The target was a DNA-binding helix-turn-helix protein from Leptospira.

Target sequence: MTDEAKRLQKFMKQLGLTQVQIANETGYSQASISRYINGRDMDMQFLLKLKERYNANPIWFPTGEGSMFLSSSEELDKQTDEIRFLIRGLKEREGMLQFVQRIVKTTDSEWKKVQEMVRLLLGQDD

Starting minibinder sequence: MSKRQRKAERAFRKFLRAIDLYESFLRNGPAGAVDDEGNEYSESDLVLMVRHALHKFRKALAA

This is the structural model for those sequences.
Amino acid sequence: MTDEAKRLQKFMKQLGLTQVQIANETGYSQASISRYINGRDMDMQFLLKLKERYNANPIWFPTGEGSMFLSSSEELDKQTDEIRFLIRGLKEREGMLQFVQRIVKTTDSEWKKVQEMVRLLLGQDD
Amino acid sequence: MSKRQRKAERAFRKFLRAIDLYESFLRNGPAGAVDDEGNEYSESDLVLMVRHALHKFRKALAA
Repeated sequence: MTDEAKRLQKFMKQLGLTQVQIANETGYSQASISRYINGRDMDMQFLLKLKERYNANPIWFPTGEGSMFLSSSEELDKQTDEIRFLIRGLKEREGMLQFVQRIVKTTDSEWKKVQEMVRLLLGQDD
Repeated sequence: MSKRQRKAERAFRKFLRAIDLYESFLRNGPAGAVDDEGNEYSESDLVLMVRHALHKFRKALAA
């Protein structure tokens, strides 16, 4: 059983929810809920429905990070700032998106060579 | 192309799509954040969508 499925079951137990209740509240089929409980990756639309209906934290299910429920506007604001910074870094540097696209297609051997080249040119992280 | 590489590429495209939708919201407000199925998204929804897609991309790269 995946950690994501275990967290969905923990969420249901804490709220006293059945599969039928979640299906009705989210508009998903009971078969879909059963697949999520059995380890199918939960799609983002489903996680957003859990957020809408139950104040669930969509990131907690796949990662275990943070809390089961959304807790504060300050934490959400911090996460928003972090994502905006990431997007700016990806979009504003000429060639960055094309570079990442090429990196995604590398083999493990090629990726290690790229990492070593970066280390030699720029030094260690930090 | 290996199965892992194809999975990583799909995850990256989904990540870029999430970013594009969020940027459309930033330029155009809520009207810019409606998907092909008519779903509307708040800014917090869009940030969470980008974070989720990033997680899936990182996971696909680590597989």

All structures and outcomes here were computed predictions, and none was tested by experiment.

In the first trial, changing the binder's tyrosine 41 to glutamate and arginine 51 to tyrosine was predicted to reduce affinity. Tyr41, in a loop, had hydrogen-bonded to target Gln45 and rested against target Leu48, whereas glutamate only grazed Gln45. In the second helix, Tyr51 kept arginine's packing but traded a hydrogen bond with target Gln79 for one with Glu82. Either substitution could have been responsible, and the starting design remained the baseline.

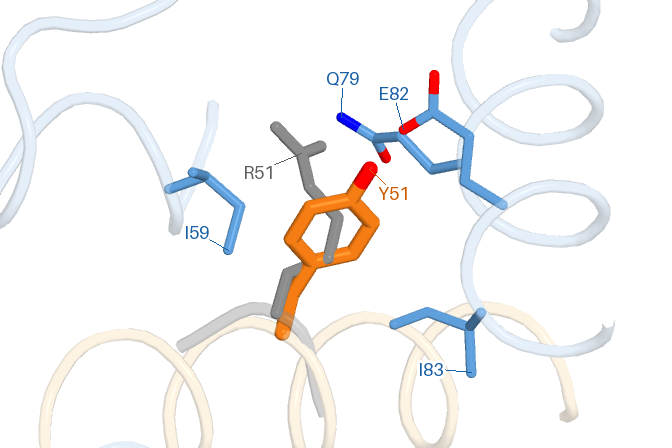
Arginine 51 to tyrosine, with the old side chain gray, the new one orange, and target Ile59, Gln79, Glu82 and Ile83 blue. Each close-up shows one of several predicted models, with close polar atoms joined by dashes; some don't hold up in repeat predictions, and the text doesn't count them.

Aspartate 20 to glutamate, paired with leucine 48 to alanine, was modelled as neutral for binding. Position 20, in the first helix, lost its salt bridge to target Lys91. In the second helix, leucine had leaned on target Lys51, Pro58 and Ile59, a surface alanine hardly reached. The contacts did not explain why these losses cost so little. Neither substitution was kept.

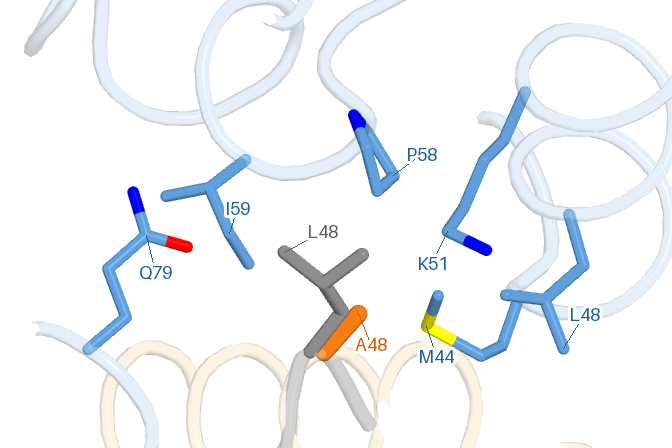
Leucine 48 to alanine, beside target Met44, Leu48, Lys51, Pro58 and Ile59.

Checked in silico, arginine 4 to leucine with aspartate 20 to arginine looked like a downgrade. The first helix gave up salt bridges to target Asp108 and Lys91, and binder Tyr22 let go of target Arg84. Since the Lys91 bridge had just seemed dispensable, the cost may have come from position 4 or from placing a positive charge near that lysine.

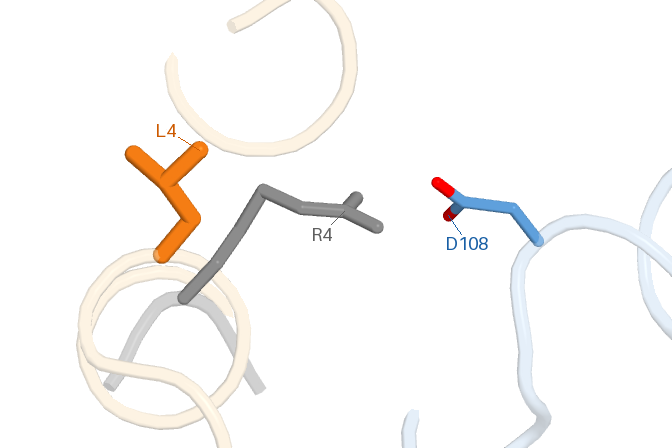
Arginine 4 to leucine, with target Asp108.

As a result of aspartate 20 to asparagine and valine 47 to glutamate, a great deal of predicted affinity was lost. Asn20 still reached target Lys91, through a hydrogen bond in place of the salt bridge. Val47, in the second helix, had sat against target Thr80 and Ile83, and glutamate occupied the same spot while also touching Gln79. Stripping water from a carboxylate is costly, which made Glu47 the likelier cause, though it was never tested alone.

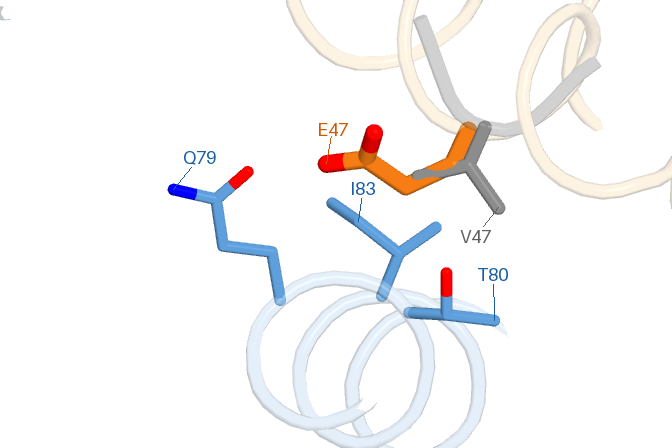
Valine 47 to glutamate, against target Gln79, Thr80 and Ile83.

With arginine 4 to isoleucine and glutamate 43 to arginine applied, binding was expected to weaken. Position 4 again lost target Asp108. The charge reversal in the second helix replaced a salt bridge to target Arg84 with one to Asp77, while binder Tyr22 lost its hydrogen bond to Arg84 and binder Val47 came off target Ile83. The new bridge apparently did not cover the losses, and the baseline stood.

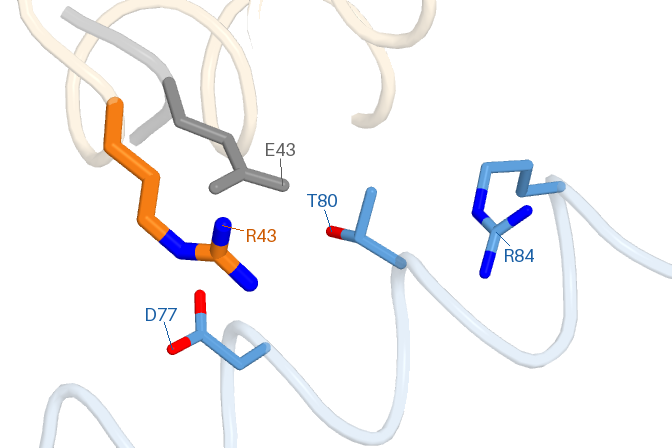
Glutamate 43 to arginine, near target Asp77, Thr80 and Arg84.

Binding was next computed for leucine 48 to phenylalanine alone, and the substitution helped. The ring retained target Pro58 and Ile59 and exchanged Lys51 for the target's Leu47 and Leu48. A larger nonpolar side chain probably filled this hydrophobic patch more completely, even though binder Tyr22 lost touch with target Arg84. Phe48 became part of the baseline.

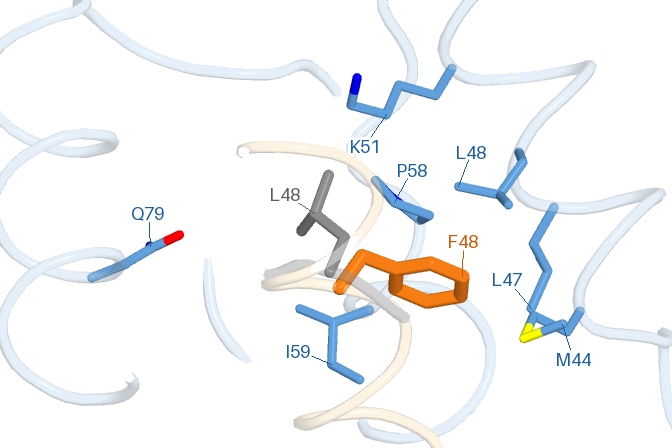
Leucine 48 to phenylalanine, among target Leu47, Leu48, Lys51, Pro58 and Ile59.

Incorporating serine 44 to threonine left predicted affinity about the same. Ser44, in the second helix, had hydrogen-bonded to target Lys51, and threonine, with its extra methyl group, lay against that lysine instead. It seemed an even trade and was not carried forward.

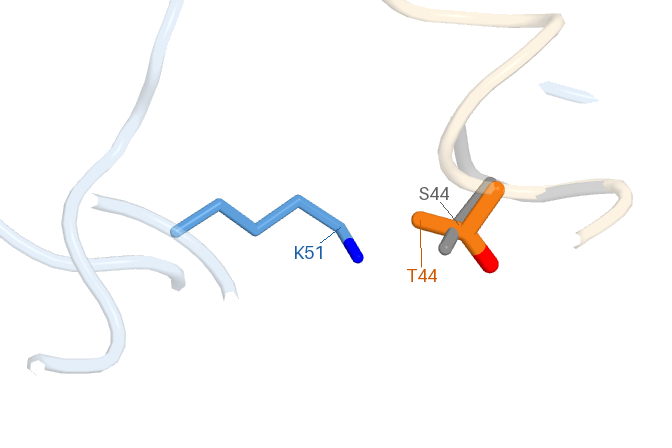
Serine 44 to threonine, beside target Lys51.

Arginine 4 to tyrosine together with tyrosine 41 to histidine was predicted to be detrimental relative to the baseline. Tyr4 only brushed target Asp108, where arginine had formed a salt bridge. The smaller His41 lost the hydrogen bond to target Gln45 and most of the contact with target Leu48. Both sites loosened, so the blame could not be assigned to one.

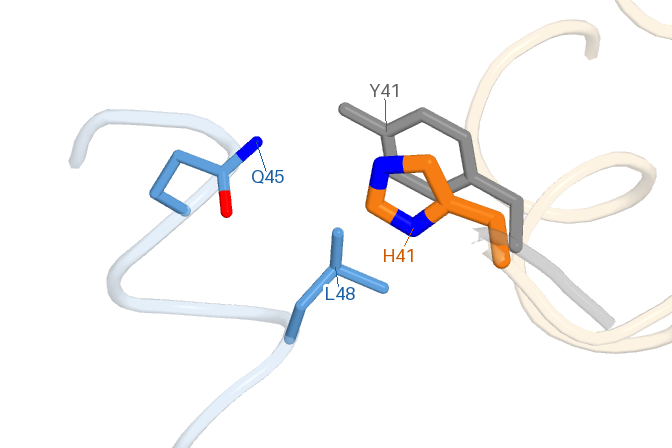
Tyrosine 41 to histidine, with target Gln45 and Leu48.

In silico, serine 44 to threonine with alanine 63 to serine looked like a wash. Thr44 again swapped the hydrogen bond to target Lys51 for packing, and the binder's terminal residue had no lasting contact with the target in either form. The baseline did not change.

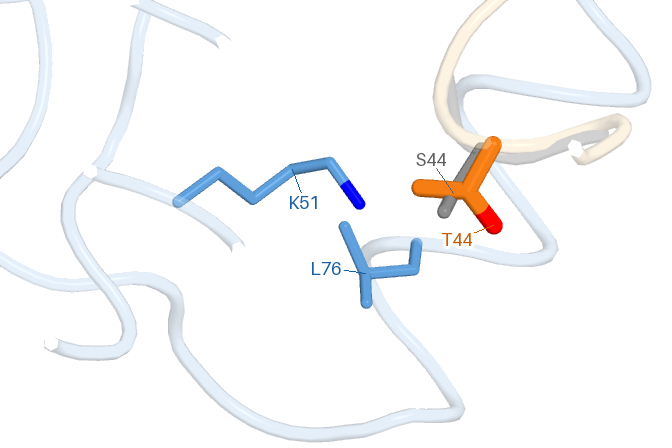
Serine 44 to threonine, near target Lys51 and Leu76.

As a result of serine 44 to threonine and histidine 52 to phenylalanine, predicted affinity was gained. Here Thr44 preserved the hydrogen bond to target Lys51. His52, in the second helix, had touched only target Met44, while phenylalanine also reached Leu47 and Pro62. Because Thr44 had been neutral alone, the gain most plausibly came from putting a nonpolar ring on a nonpolar surface. Both substitutions entered the baseline.

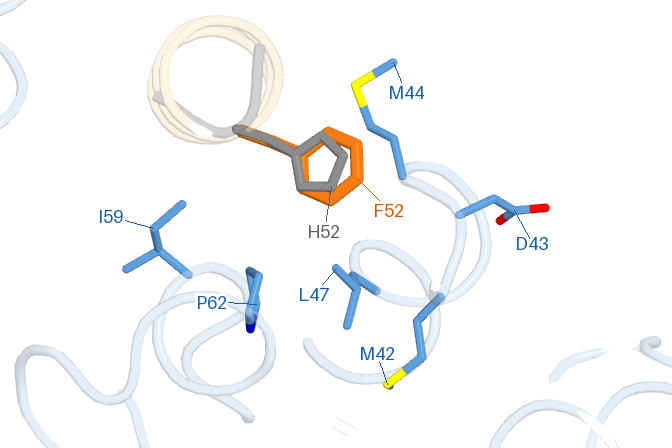
Histidine 52 to phenylalanine, with target Met44, Leu47 and Pro62.

With tyrosine 41 to valine and phenylalanine 48 to tyrosine applied, modelled binding was reduced. Valine held neither target Gln45 nor target Leu48. Tyr48 kept the ring's packing and added a hydrogen bond to target Gln79, although binder Thr44 lost its bond to target Lys51. The earlier setbacks involving Tyr41 pointed toward the loop, but a penalty for bringing a hydroxyl into the hydrophobic patch remained possible.

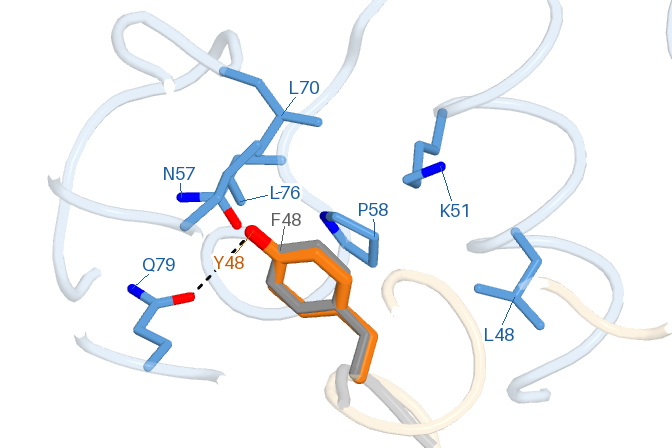
Phenylalanine 48 to tyrosine, among target Lys51, Pro58, Leu70, Leu76 and Gln79.

Binding was computed for arginine 4 to glycine with tyrosine 22 to tryptophan, which neither helped nor hurt. Glycine gave up the salt bridge to target Asp108. Further along the first helix, Trp22 kept target Ile83 and Ile87 and spread onto Thr80 and Arg84. A gain may have offset a loss, or both may have been small. The pair was not retained.

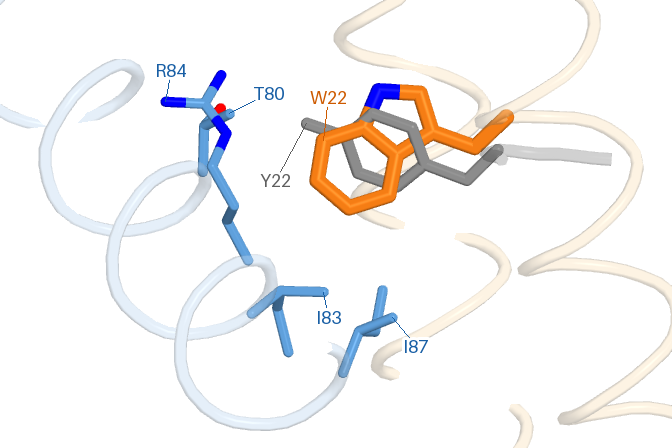
Tyrosine 22 to tryptophan, against target Thr80, Ile83, Arg84 and Ile87.

Incorporating alanine 8 to serine and phenylalanine 48 to isoleucine did not appreciably alter predicted affinity. Position 8, in the first helix, lost a glancing contact with target Val104. Ile48 held target Lys51, Pro58 and Ile59 and picked up Met44, but no longer reached Leu70 or Leu76. This suggested that, with binder Phe52 present, nonpolar bulk could serve without a ring. The baseline kept Ala8 and Phe48.

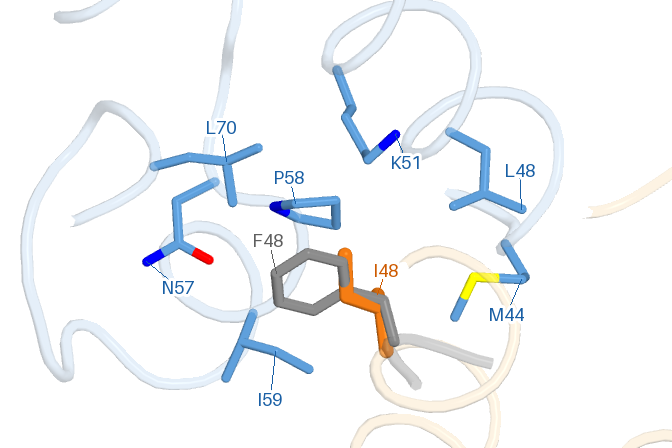
Phenylalanine 48 to isoleucine, with target Met44, Lys51, Pro58, Ile59 and Leu70.

Arginine 13 to lysine combined with arginine 51 to glutamine was predicted to be beneficial. Position 13, in the first helix, had no persistent target contact before or after. Gln51 stayed on target Ile59 and Ile83 but released Gln79, hydrogen bond included, and binder Val47 regained target Ile83. Removing a charge from beside two isoleucines may have helped, although neither substitution was isolated. Both joined the baseline.

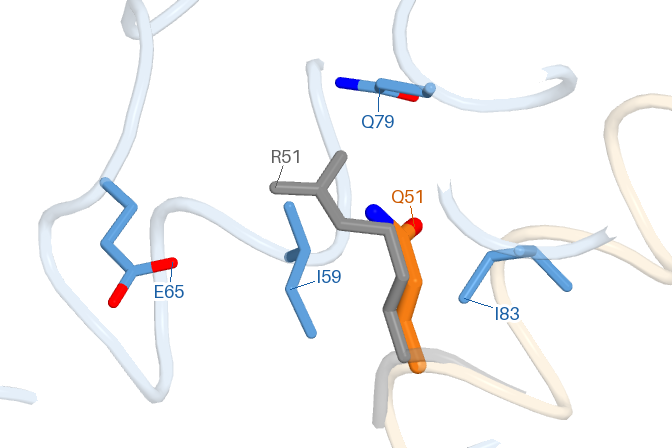
Arginine 51 to glutamine, near target Ile59, Gln79 and Ile83.

Checked in silico, phenylalanine 12 to tyrosine with leucine 16 to glutamate made little difference. In the first helix, Tyr12 covered target Val100, Gln101 and Val104 just as phenylalanine had, and Glu16 gave up only faint contacts with target Leu97 and Gln101. Preserving the ring's packing was presumably enough, and the baseline stayed as it was.

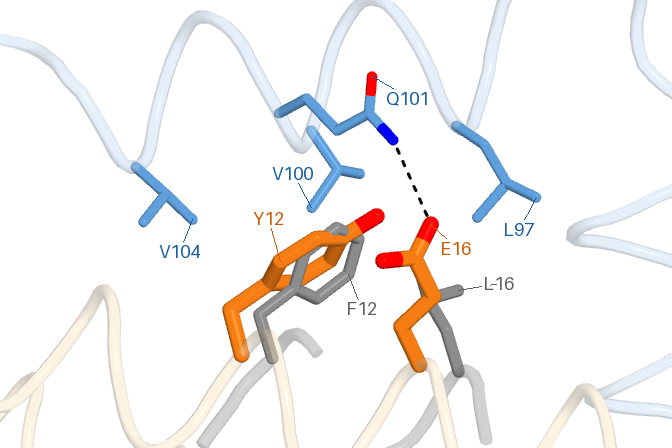
Phenylalanine 12 to tyrosine and leucine 16 to glutamate, with target Leu97, Val100, Gln101 and Val104.

As a result of glutamine 51 to arginine and phenylalanine 52 to tyrosine, predicted affinity was lost. Arg51 restored the hydrogen bond to target Gln79, and Tyr52 added one to the backbone of target Met42 while staying on Met44 and Leu47. Meanwhile, binder Tyr22 parted from target Arg84. The new bonds may not have repaid the cost of placing a charge and a hydroxyl against nonpolar residues, and neither substitution was kept.

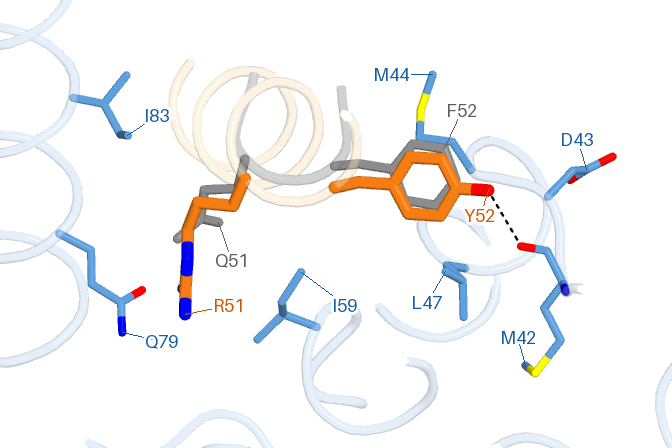
Phenylalanine 52 to tyrosine and glutamine 51 to arginine, with target Met42, Met44, Leu47, Ile59, Gln79 and Ile83.

The best design therefore carried Lys13, Thr44, Phe48, Gln51 and Phe52. It was predicted to bind far better than the starting design, with a confidently modelled interface.

Final sequence: MSKRQRKAERAFKKFLRAIDLYESFLRNGPAGAVDDEGNEYSETDLVFMVQFALHKFRKALAA

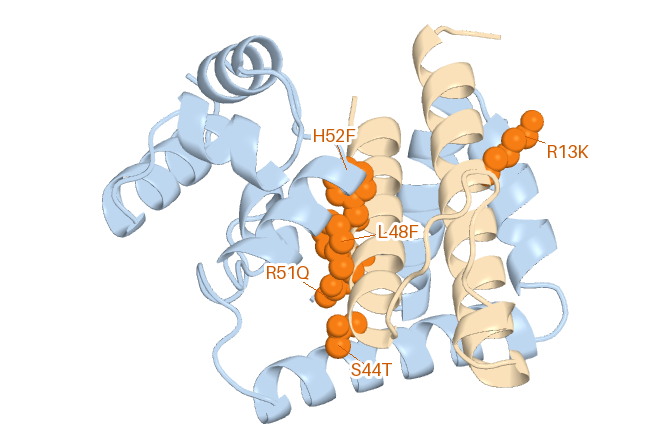
The final complex, with the target pale blue, the binder pale orange, and side chains that differ from the start as orange spheres.

Above all, the predictions favored large nonpolar side chains at binder positions 48 and 52, facing the target's Met44, Leu47, Leu48, Pro58 and Ile59. Near target Ile83, they favored designs with uncharged residues at 47 and 51, namely valine and glutamine. They also favored keeping binder Tyr41 against target Gln45 and Leu48, and an acid at 43 opposite target Arg84, though neither was varied alone. On the first helix, aromatic rings at 12 and 22 covered target Val104 and Ile87 respectively, with some latitude in the choice of ring.

The predictions disfavored designs that put glutamate at 47, reversed the charge at 20 or 43, replaced Tyr41, or added a hydroxyl to the rings at 48 or 52, all lessons drawn from paired substitutions. On this target, filling the hydrophobic surface was a better guide to predicted affinity than adding hydrogen bonds.